Interviewer: Which surface of the target does this binder cover? The target is plasmid stabilization protein, from bacteria, and the binder is a nanobody. Both are numbered sequentially along the chain shown.
Target: MPAYKVSITSAAERDIDESVKYICRDNTAAADKWLREILDRIAFLEKFPARAPRIPEFSAVGEDYRHLVFRNHRIVFRIKGKAVIVMRVVHSARLLELDEHRE
Starting nanobody: QVQLVESGGGLVQAGGSLRLSCAASGSISSIYSTGWYRQAPGKQRDFLAVIIRGGNTSYADSVKGRFTISRDNAKNTAYLQMNSLKVEDTAVYYCAAQVLSSKRSRYWGQGTQVTVSS

Modelled complex:
């Protein structure tokens, strides 16, 4: 049984859709592959999400923000108890533009 | 476990329309995206369209403007509306669901044949 339950916010869903649409403009097979792989990488956060580096700039007391970079995208997530909540999935070139996160 | 069953395939004349259905059952709350693919004899399986849980859609260039993916959450069914069909669209059509699971993340239907005659 996985130790954590992974979920994706509406904002992160929109991010993923935008990336799929962008990649589809150039290569539809690549977009399909990217979607499968990004979702698999997100699902893997069921195991050992705390090994991912923290994002100190966005972590207040009691909030635990972390990130992974995968396939030129940055997966930003929170750990809260036994939950992993994926907050954003943004292109890596936008690392300095991470905003405050809402559900 | 997720089960997917395609239906709605058949024989249609070029220029015609057909609507495929992909009914999902089992652990359906875990489905993140549903996509349509096709495979002609001797060819690789090609991506056609995907709808993600939030409702947004994306299409392969070869079908954009002719095919529309949609979803009825009450029936746990995704659809592929295929218009302006060409002989080149002849293939077995498959739906697939992507779930958020580190074990088995992708489930496929058995396929439904679409044959477009001139």
């Amino acid at each position: 049984m996985p130790a954590y339950k992974v979920s994706i916010t509406s904002a992160a869903e929109r991010d993923i859709d935008e990336s799929v649409k962008y990649i589809c403009r150039d290569n539809t097979a690549a977009a399909d592959k990217w979607l499968r792989e990004i979702l698999d990488r997100i699902a893997f956060l069921e195991k050992f999400p705390a090994r991912a580096p923290r994002i100190p700039e966005f972590s207040a007391v009691g909030e635990d923000y972390r990130h992974l970079v995968f396939r030129n995208h940055r997966i930003v997530f929170r750990i809260k108890g036994k939950a992993v909540i994926v907050m954003r999935v943004v292109h890596s070139a936008r690392l300095l533009e991470l905003d405050e996160h809402r559900e | 476990q997720v089960q997917l069953v395609e239906s709605g395939g058949g024989l249609v004349q070029a220029g015609g329309s057909l609507r495929l259905s992909c009914a999902a059952s089992g652990s359906i709350s875990s489905i993140y995206s549903t996509g349509w693919y096709r495979q002609a004899p001797g060819k690789q399986r090609d991506f056609l369209a995907v709808i993600i849980r939030g409702g947004n859609t994306s299409y392969a260039d070869s079908v954009k403007g002719r095919f529309t993916i949609s979803r009825d959450n009450a029936k746990n069914t995704a659809y592929l509306q295929m218009n302006s069909l060409k002989v080149e669209d002849t293939a077995v059509y498959y739906c697939a669901a992507q779930v958020l699971s580190s074990k088995r993340s992708r489930y496929w239907g058995q396929g439904t044949q679409v044959t477009v005659s001139s």

Designer: It covers a mostly helical face, edged by a strand that carries Ile8. Greasy target residues such as Ile8, Leu35, Leu39 and Phe44 sit among charged ones: Glu13, Asp17, Asp32, Asp40 and Glu46 are acidic, Lys21 and Arg36 basic. On the nanobody, Tyr32 packs against Ile8, Glu13 and Leu39, the second loop works along Glu13 and Asp17, and the third loop reaches Asp40 and Glu46. All of this is computed, not measured: a model predicts each structure, and its scoring of the interface decides whether a mutation counts as a gain or a loss.

Interviewer: Start with the second loop. What about G54R?

Designer: Gly54 has no side chain to offer, but its backbone hydrogen-bonds to the target's Glu13. With arginine there, predicted affinity holds about level, so the starting design remains the current lead. Arg54 forms a salt bridge with Glu13 and a hydrogen bond to Ser10, while the backbone bond drops out. Perhaps the gain and the loss roughly cancel.

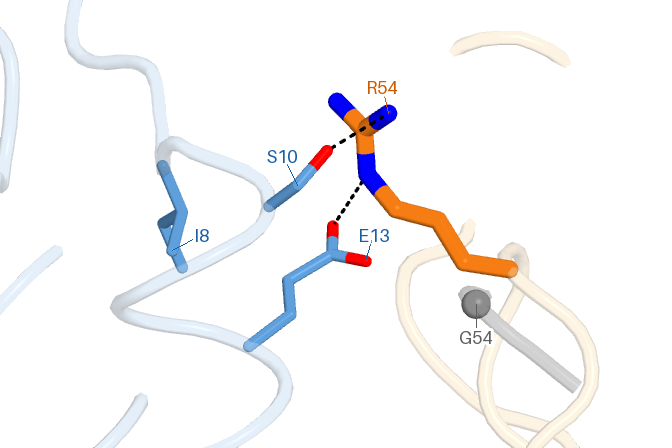
Close-up of G54R, with the old side chain in gray, the new one in orange and target residues Ile8, Ser10 and Glu13 in blue. Here and below, any dashes link polar atoms that lie close in one sampled model; the discussion ignores those that don't recur across predictions.

Interviewer: And S101T, in the third loop? That adds just one methyl group.

Designer: Ser101 sits at the rim, only grazing the target's Ala43 and Glu46. The mutant is inferior by the score, and the starting design stays in place. Thr101 grazes the same two residues, so the contacts don't explain the predicted drop.

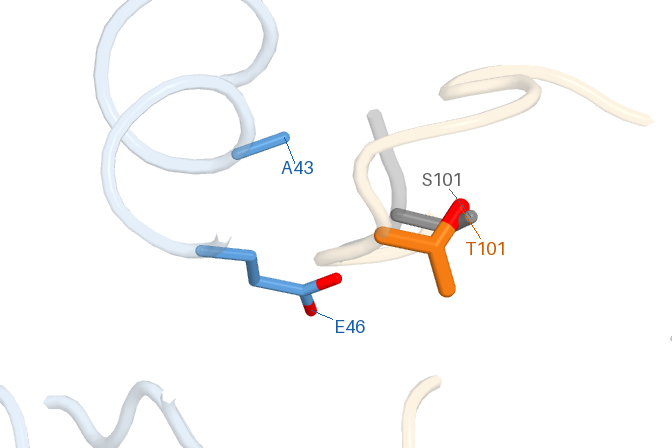
S101T beside target residues Ala43 and Glu46.

Interviewer: Now a triple mutant: R53Q, N56D and R106L.

Designer: Arg53 makes a salt bridge with the target's Glu13, Asn56 hydrogen-bonds to Asp17, and Arg106 lies against Arg36, a pairing of like charges. Predicted affinity falls, and the lead is unchanged. The nanobody settles differently, Gln53 and Asp56 have no lasting partner, and Leu106 is only near Arg36. One plausible factor is charge, since the second loop loses a positive group and gains a negative one facing acidic residues. The three mutations can't be separated, though.

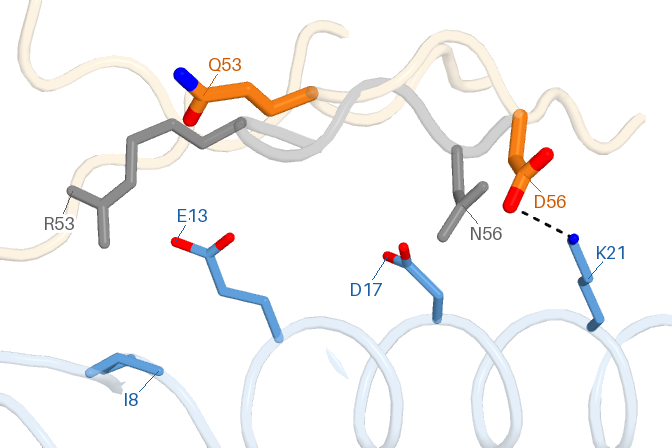
R53Q and N56D near target residues Ile8, Glu13, Asp17 and Lys21.

Interviewer: Next is Y32L, which swaps an aromatic ring for a smaller greasy side chain.

Designer: Tyr32 is the residue packed against the target's Ile8, Glu13 and Leu39. Replacing it is expected to hurt, so tyrosine stays. Leu32 keeps Leu39 and picks up Leu35, but gives up Ile8 and Glu13. Elsewhere, the nanobody's Gln98 loses its hydrogen bond to Asp40. The smaller side chain probably can't span the same patch.

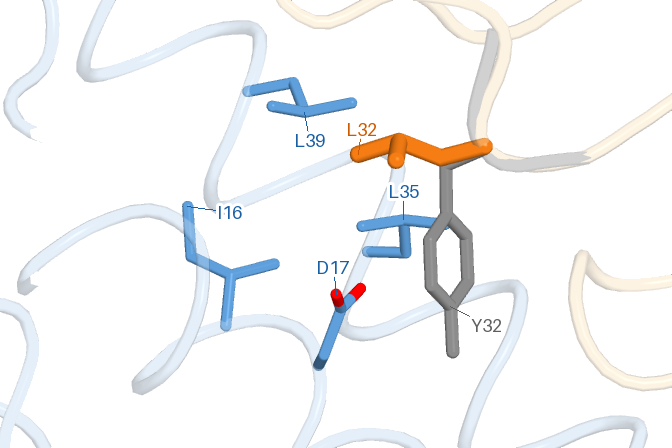
Y32L with target residues Ile16, Asp17, Leu35 and Leu39.

Interviewer: What about V50A, N56Y and S101T together?

Designer: Val50 packs on the target's Leu35, Asn56 bonds to Asp17, and Ser101 skims Ala43 and Glu46. Predicted affinity decreases sharply, and the mutant is dropped. The model no longer places the nanobody reliably, so there are no new contacts to interpret. Alanine does offer less greasy surface to Leu35, but the blame can't be divided among the three.

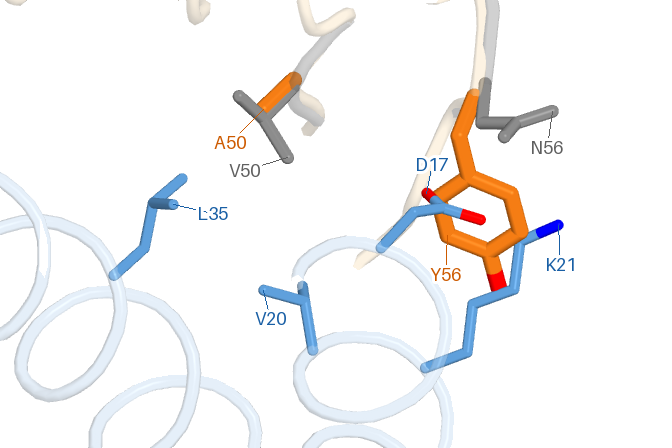
V50A and N56Y near target residues Asp17, Val20, Lys21 and Leu35.

Interviewer: If position 50 faces a leucine, what does the larger V50F do?

Designer: It starts from the same contact, Val50 on the target's Leu35. The phenylalanine mutant is inferior by the score, and valine is kept. Phe50 still covers Leu35 and adds Val20, yet the nanobody's Asn56 no longer packs on Asp17. The extra bulk may disturb its neighbor more than the added greasy contact repays.

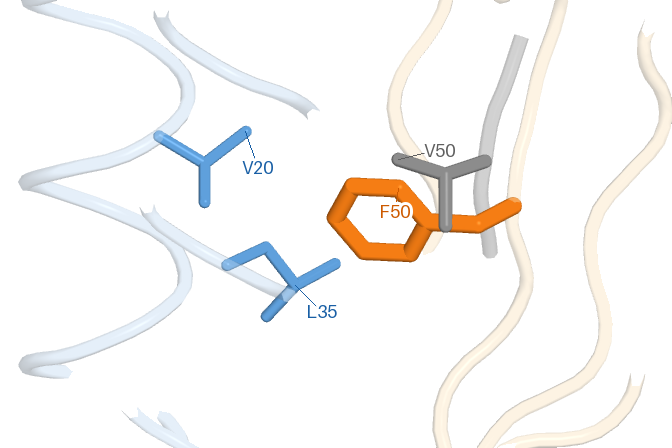
V50F against target residues Val20 and Leu35.

Interviewer: L100F also adds an aromatic ring, this time in the third loop.

Designer: Leu100 packs on the target's Ile8. With phenylalanine, predicted affinity falls, and the starting design is still the current lead. Phe100 touches more, namely Ile8, Glu13, Ile16 and Leu39. However, Gln98 loses its hydrogen bond to Asp40, and Ser102 loses its side-chain bond to Glu46. A likely reading is that the larger ring costs the loop polar contacts worth more than the added packing.

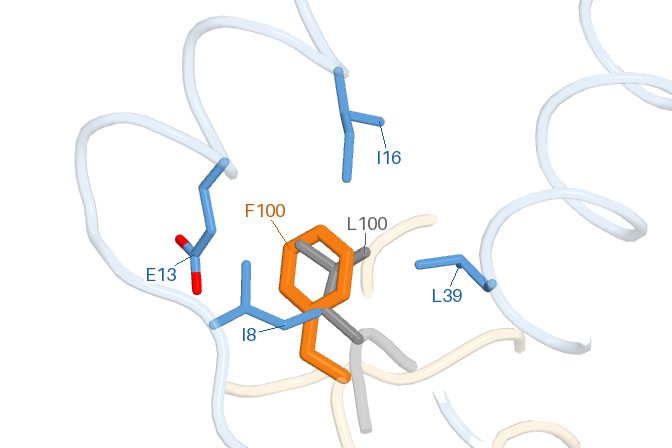
L100F with target residues Ile8, Glu13, Ile16 and Leu39.

Interviewer: Then S105R. Does an arginine suit a spot beside an aspartate?

Designer: On charge alone it might, since Ser105 hydrogen-bonds to the target's Asp40. But the mutation is expected to hurt badly, and serine stays. The predicted placement becomes unreliable, so no new contact can be trusted. Size is a possible cause, as arginine is far longer than serine.

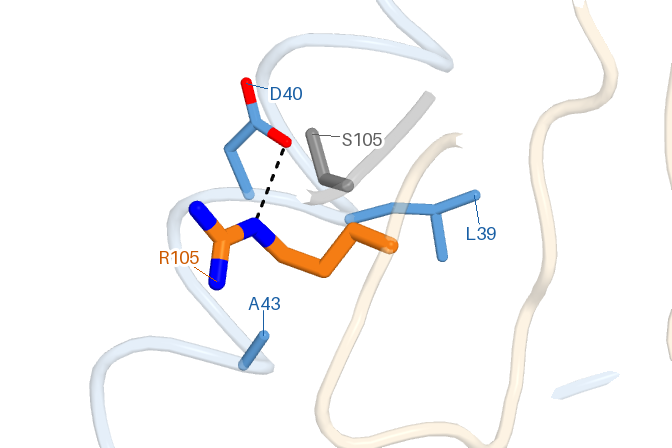
S105R near target residues Leu39, Asp40 and Ala43.

Interviewer: I52L merely moves a branch in a greasy side chain. Does that register?

Designer: Ile52 packs on the target's Asp17. The leucine mutant is superior by the score and becomes the current lead. Leu52 keeps Asp17 and also reaches Leu35, so added greasy contact is the likely reason.

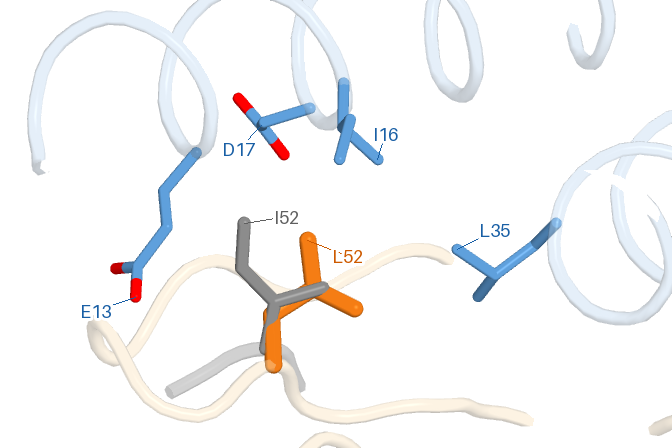
I52L with target residues Glu13, Ile16, Asp17 and Leu35.

Interviewer: On that new lead, what about S105T?

Designer: Ser105 still has its hydrogen bond to the target's Asp40. Predicted affinity decreases, so the I52L design is retained. Thr105 keeps the bond and packs on Asp40 as well, which leaves the loss unexplained by the contacts.

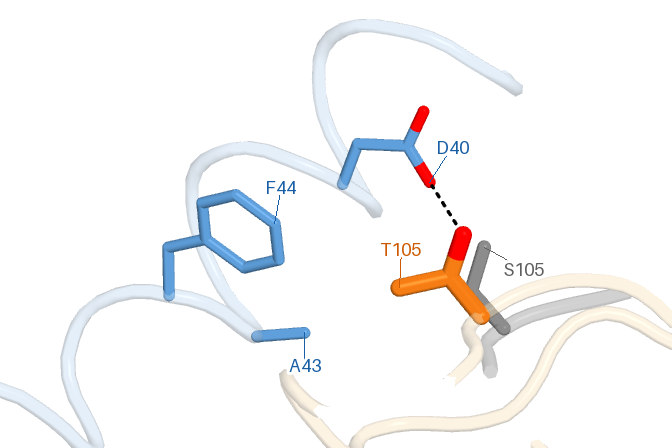
S105T beside target residues Asp40, Ala43 and Phe44.

Interviewer: Another triple: L52E, R53L and N56Y.

Designer: Leu52 packs on the target's Asp17 and Leu35, Arg53 is now merely close to Glu13, and Asn56 rests on Asp17. This mutant is far inferior by the score, and the lead stands. Its predicted placement can't be relied on. Glu52 would bring a negative charge toward an acidic patch, which may contribute, but the mutations come as a set.

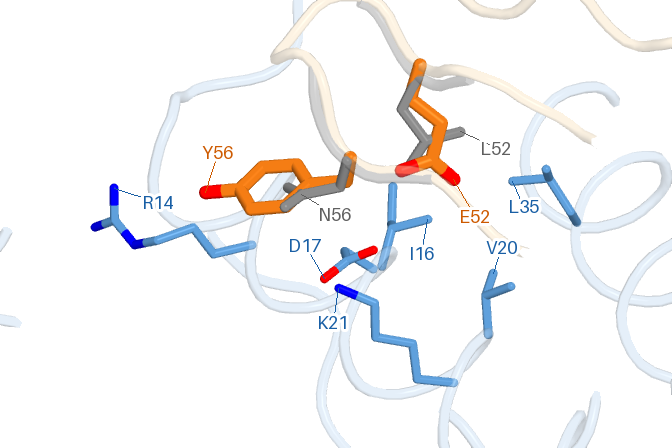
L52E and N56Y near target residues Arg14, Ile16, Asp17, Val20, Lys21 and Leu35.

Interviewer: S101T comes up again, now alongside Leu52.

Designer: As before, Ser101 only grazes the target's Ala43 and Glu46. This time predicted affinity rises, and the mutant takes over as the current lead. Thr101 has the same light contacts. The visible change is elsewhere, where the nanobody's Ser58 gains a hydrogen bond to Lys21. Why a change at 101 would bring that about isn't clear.

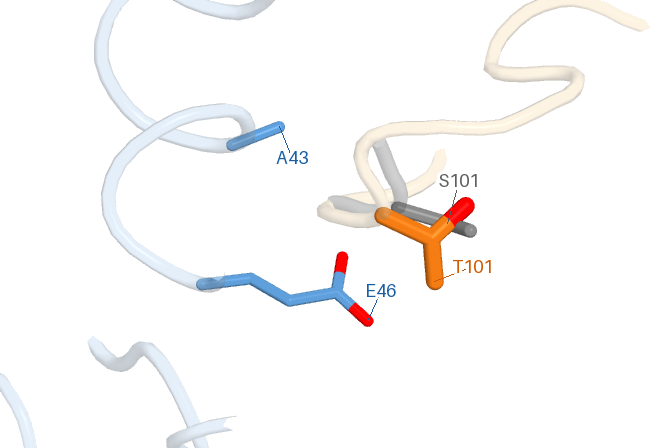
S101T, in the design carrying Leu52, with target residues Ala43 and Glu46.

Interviewer: Next, N56V, Q98H and V99T together.

Designer: Asn56 now hydrogen-bonds to the target's Glu13 and packs on Asp17. Gln98 bonds to Asp40 and to the backbone of Arg36, and Val99 sits near Ala43. Predicted affinity falls steeply, so none of the three is kept. His98 and Thr99 hold the same contacts as their predecessors. Val56 still packs on Asp17 but can't hydrogen-bond through its side chain, and bonds from Tyr32 and Gly55 to Glu13, and from Thr57 to Lys21, vanish too. That points toward position 56, without proving it.

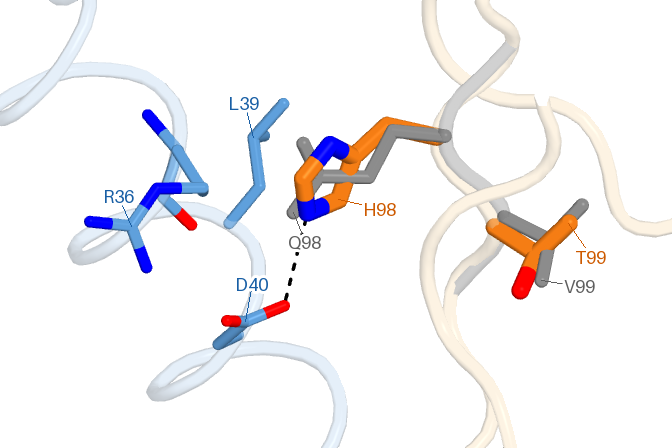
Q98H and V99T near target residues Arg36, Leu39 and Asp40.

Interviewer: G54R returns, joined by Q98H and S105T.

Designer: Gly54 has its backbone bond to the target's Glu13, Gln98 bonds to Asp40 and the backbone of Arg36, and Ser105 bonds to Asp40. The trio is expected to help, and it becomes the current lead. Arg54 keeps the backbone bond and adds side-chain bonds to Ser10 and the backbone of Ile8, with packing on Thr9, Ser10 and Glu13. His98 gives up the Arg36 bond but keeps Asp40, as does Thr105. The new contacts cluster around Arg54, a positive side chain near an acidic one, though the trio can't be credited piece by piece.

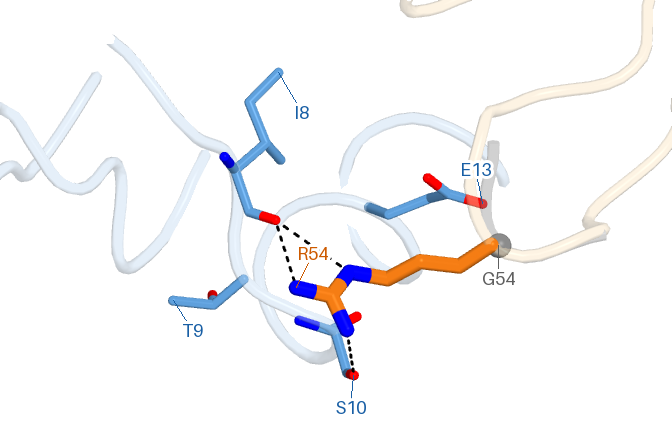
G54R, in the mutant that also carries Q98H and S105T, with target residues Ile8, Thr9, Ser10 and Glu13.

Interviewer: What about Y32M, G55L and T57D?

Designer: Tyr32 packs on the target's Ile8, Glu13 and Leu39 and hydrogen-bonds to Glu13. Gly55 and Thr57 use their backbones to bond Glu13 and Lys21. Predicted affinity drops heavily, and the lead holds. Met32 keeps the packing but can't replace the hydroxyl's bond, Leu55 finds no stable partner, and Asp57 is merely near Lys21. Arg53 does regain its salt bridge with Glu13. The lost hydrogen bonds may outweigh that, but the shares are unknown.

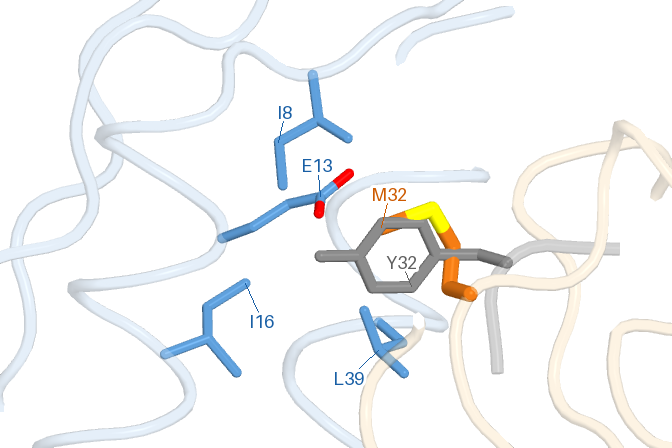
Y32M with target residues Ile8, Glu13, Ile16 and Leu39.

Interviewer: And T101S, which restores the original serine?

Designer: Thr101 still does no more than brush the target's Ala43 and Glu46. Predicted affinity is essentially unchanged, so threonine remains by default. Ser101 has the same light contacts, which fits a rim position with little direct role.

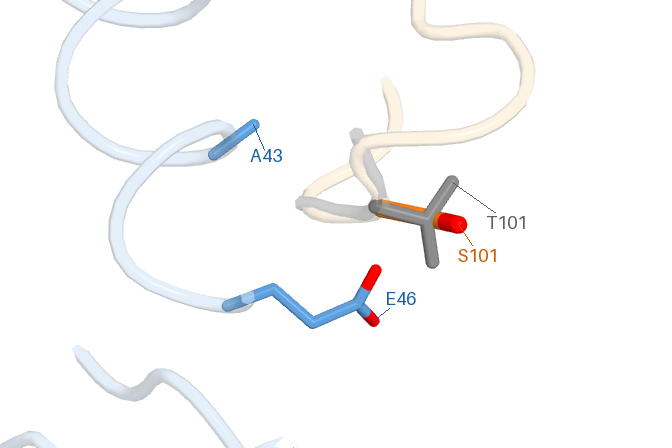
T101S beside target residues Ala43 and Glu46.

Interviewer: Next, S33I, R53T and N56W.

Designer: Ser33 lies near the target's Leu39, Arg53 near Glu13, and Asn56 makes both side-chain and backbone hydrogen bonds to Glu13. The mutant is inferior by a wide margin in the score, and is set aside. Ile33 packs on Leu35 and Leu39, and Trp56 covers Glu13, Arg14 and Asp17, but both of position 56's bonds are gone. Arg54 also loses Ser10, and Ser58 loses Lys21. Once more, greasy contact seems a poor trade for polar bonds here.

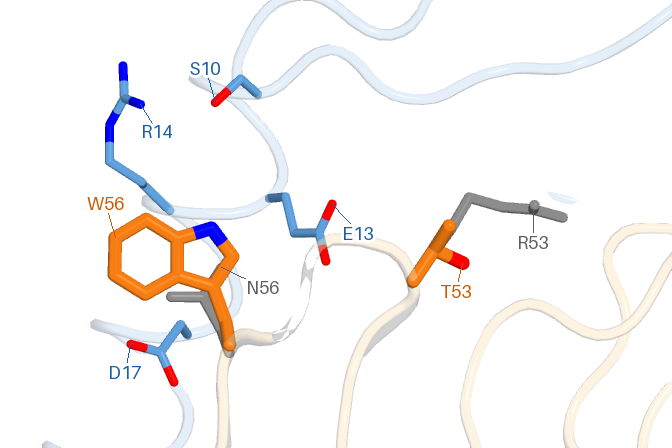
R53T and N56W near target residues Ser10, Glu13, Arg14 and Asp17.

Interviewer: How about L52F, N56Y and S58E?

Designer: Leu52 packs on the target's Glu13 and Asp17, Asn56 bonds to Glu13, and Ser58 bonds to Asp17 and Lys21. Together the changes are expected to hurt severely, and the lead is kept. The nanobody shifts. Phe52 moves onto Val20, Cys24 and Leu35, Tyr56 onto Lys21 and Cys24, and Glu58 onto Cys24. The bonds from 56 and 58 disappear, a likely part of the cost.

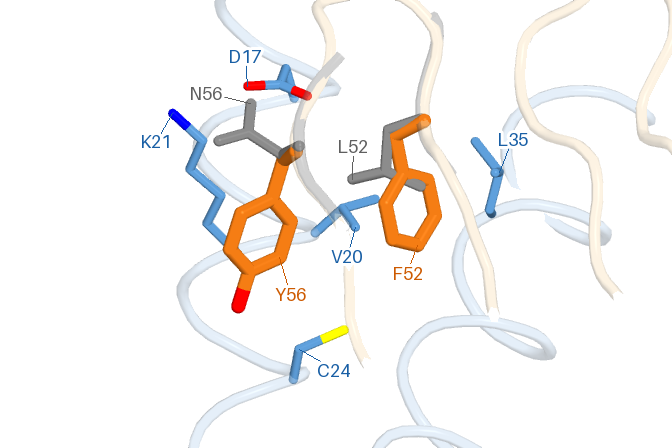
L52F and N56Y with target residues Asp17, Val20, Lys21, Cys24 and Leu35.

Interviewer: And T105D?

Designer: Thr105 hydrogen-bonds to the target's Asp40. Predicted affinity plunges, and threonine stays. Asp105 has no lasting contact, most likely because two negative charges repel. Arg54's bond to Ser10 is lost as well.

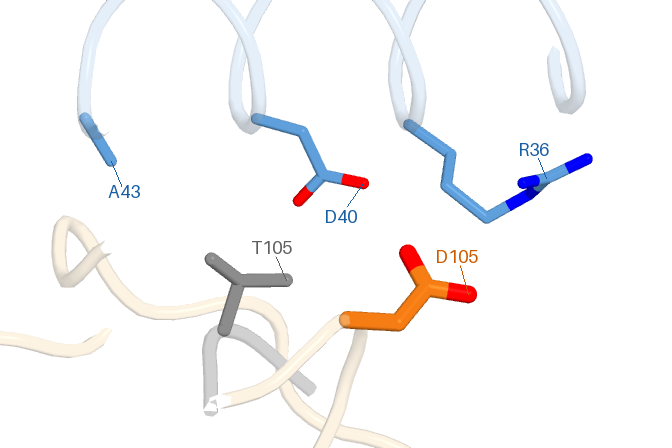
T105D near target residues Arg36, Asp40 and Ala43.

Interviewer: So which design finishes on top?

Designer: The one carrying I52L, G54R, Q98H, S101T and S105T, whose predicted affinity is far above the starting design's.
Final nanobody: QVQLVESGGGLVQAGGSLRLSCAASGSISSIYSTGWYRQAPGKQRDFLAVILRRGNTSYADSVKGRFTISRDNAKNTAYLQMNSLKVEDTAVYYCAAHVLTSKRTRYWGQGTQVTVSS

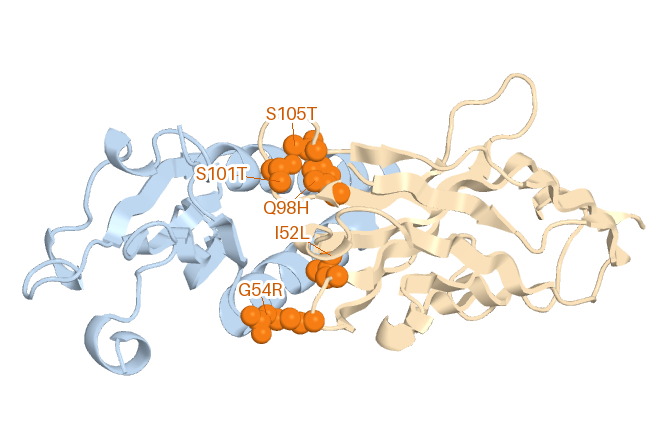
The whole final complex, with the target in pale blue, the nanobody in pale orange and the side chains that differ from the start as orange spheres.

Interviewer: What does this target want from a binder?

Designer: The predictions favor polar partners for its acidic residues and modest greasy side chains between them. At 32, tyrosine suits the patch around Ile8, Glu13 and Leu39; leucine alone loses out, and methionine fails in company. Position 50 favors valine over phenylalanine, and position 100 leucine over phenylalanine. At 52, leucine beats isoleucine, while glutamate and phenylalanine appear only in losing triples.

Asparagine looks valuable at 56, facing Glu13 and Asp17. Aspartate, tyrosine, valine and tryptophan all sit in losing mutants, though never alone. Arginine at 54 is neutral by itself and part of a winning trio. Position 105, opposite Asp40, favors a small hydroxyl side chain. Arginine and aspartate each fail there alone, and threonine loses alone but is carried in that same trio. Histidine at 98 is in one winning and one losing combination, so its own worth is open. Position 101 takes serine or threonine, with a effect that depends on the rest of the design.

What to avoid is negative charge facing Asp17 or Asp40, and bulk that buys greasy contact at the price of hydrogen bonds to Glu13, Asp40 or Glu46.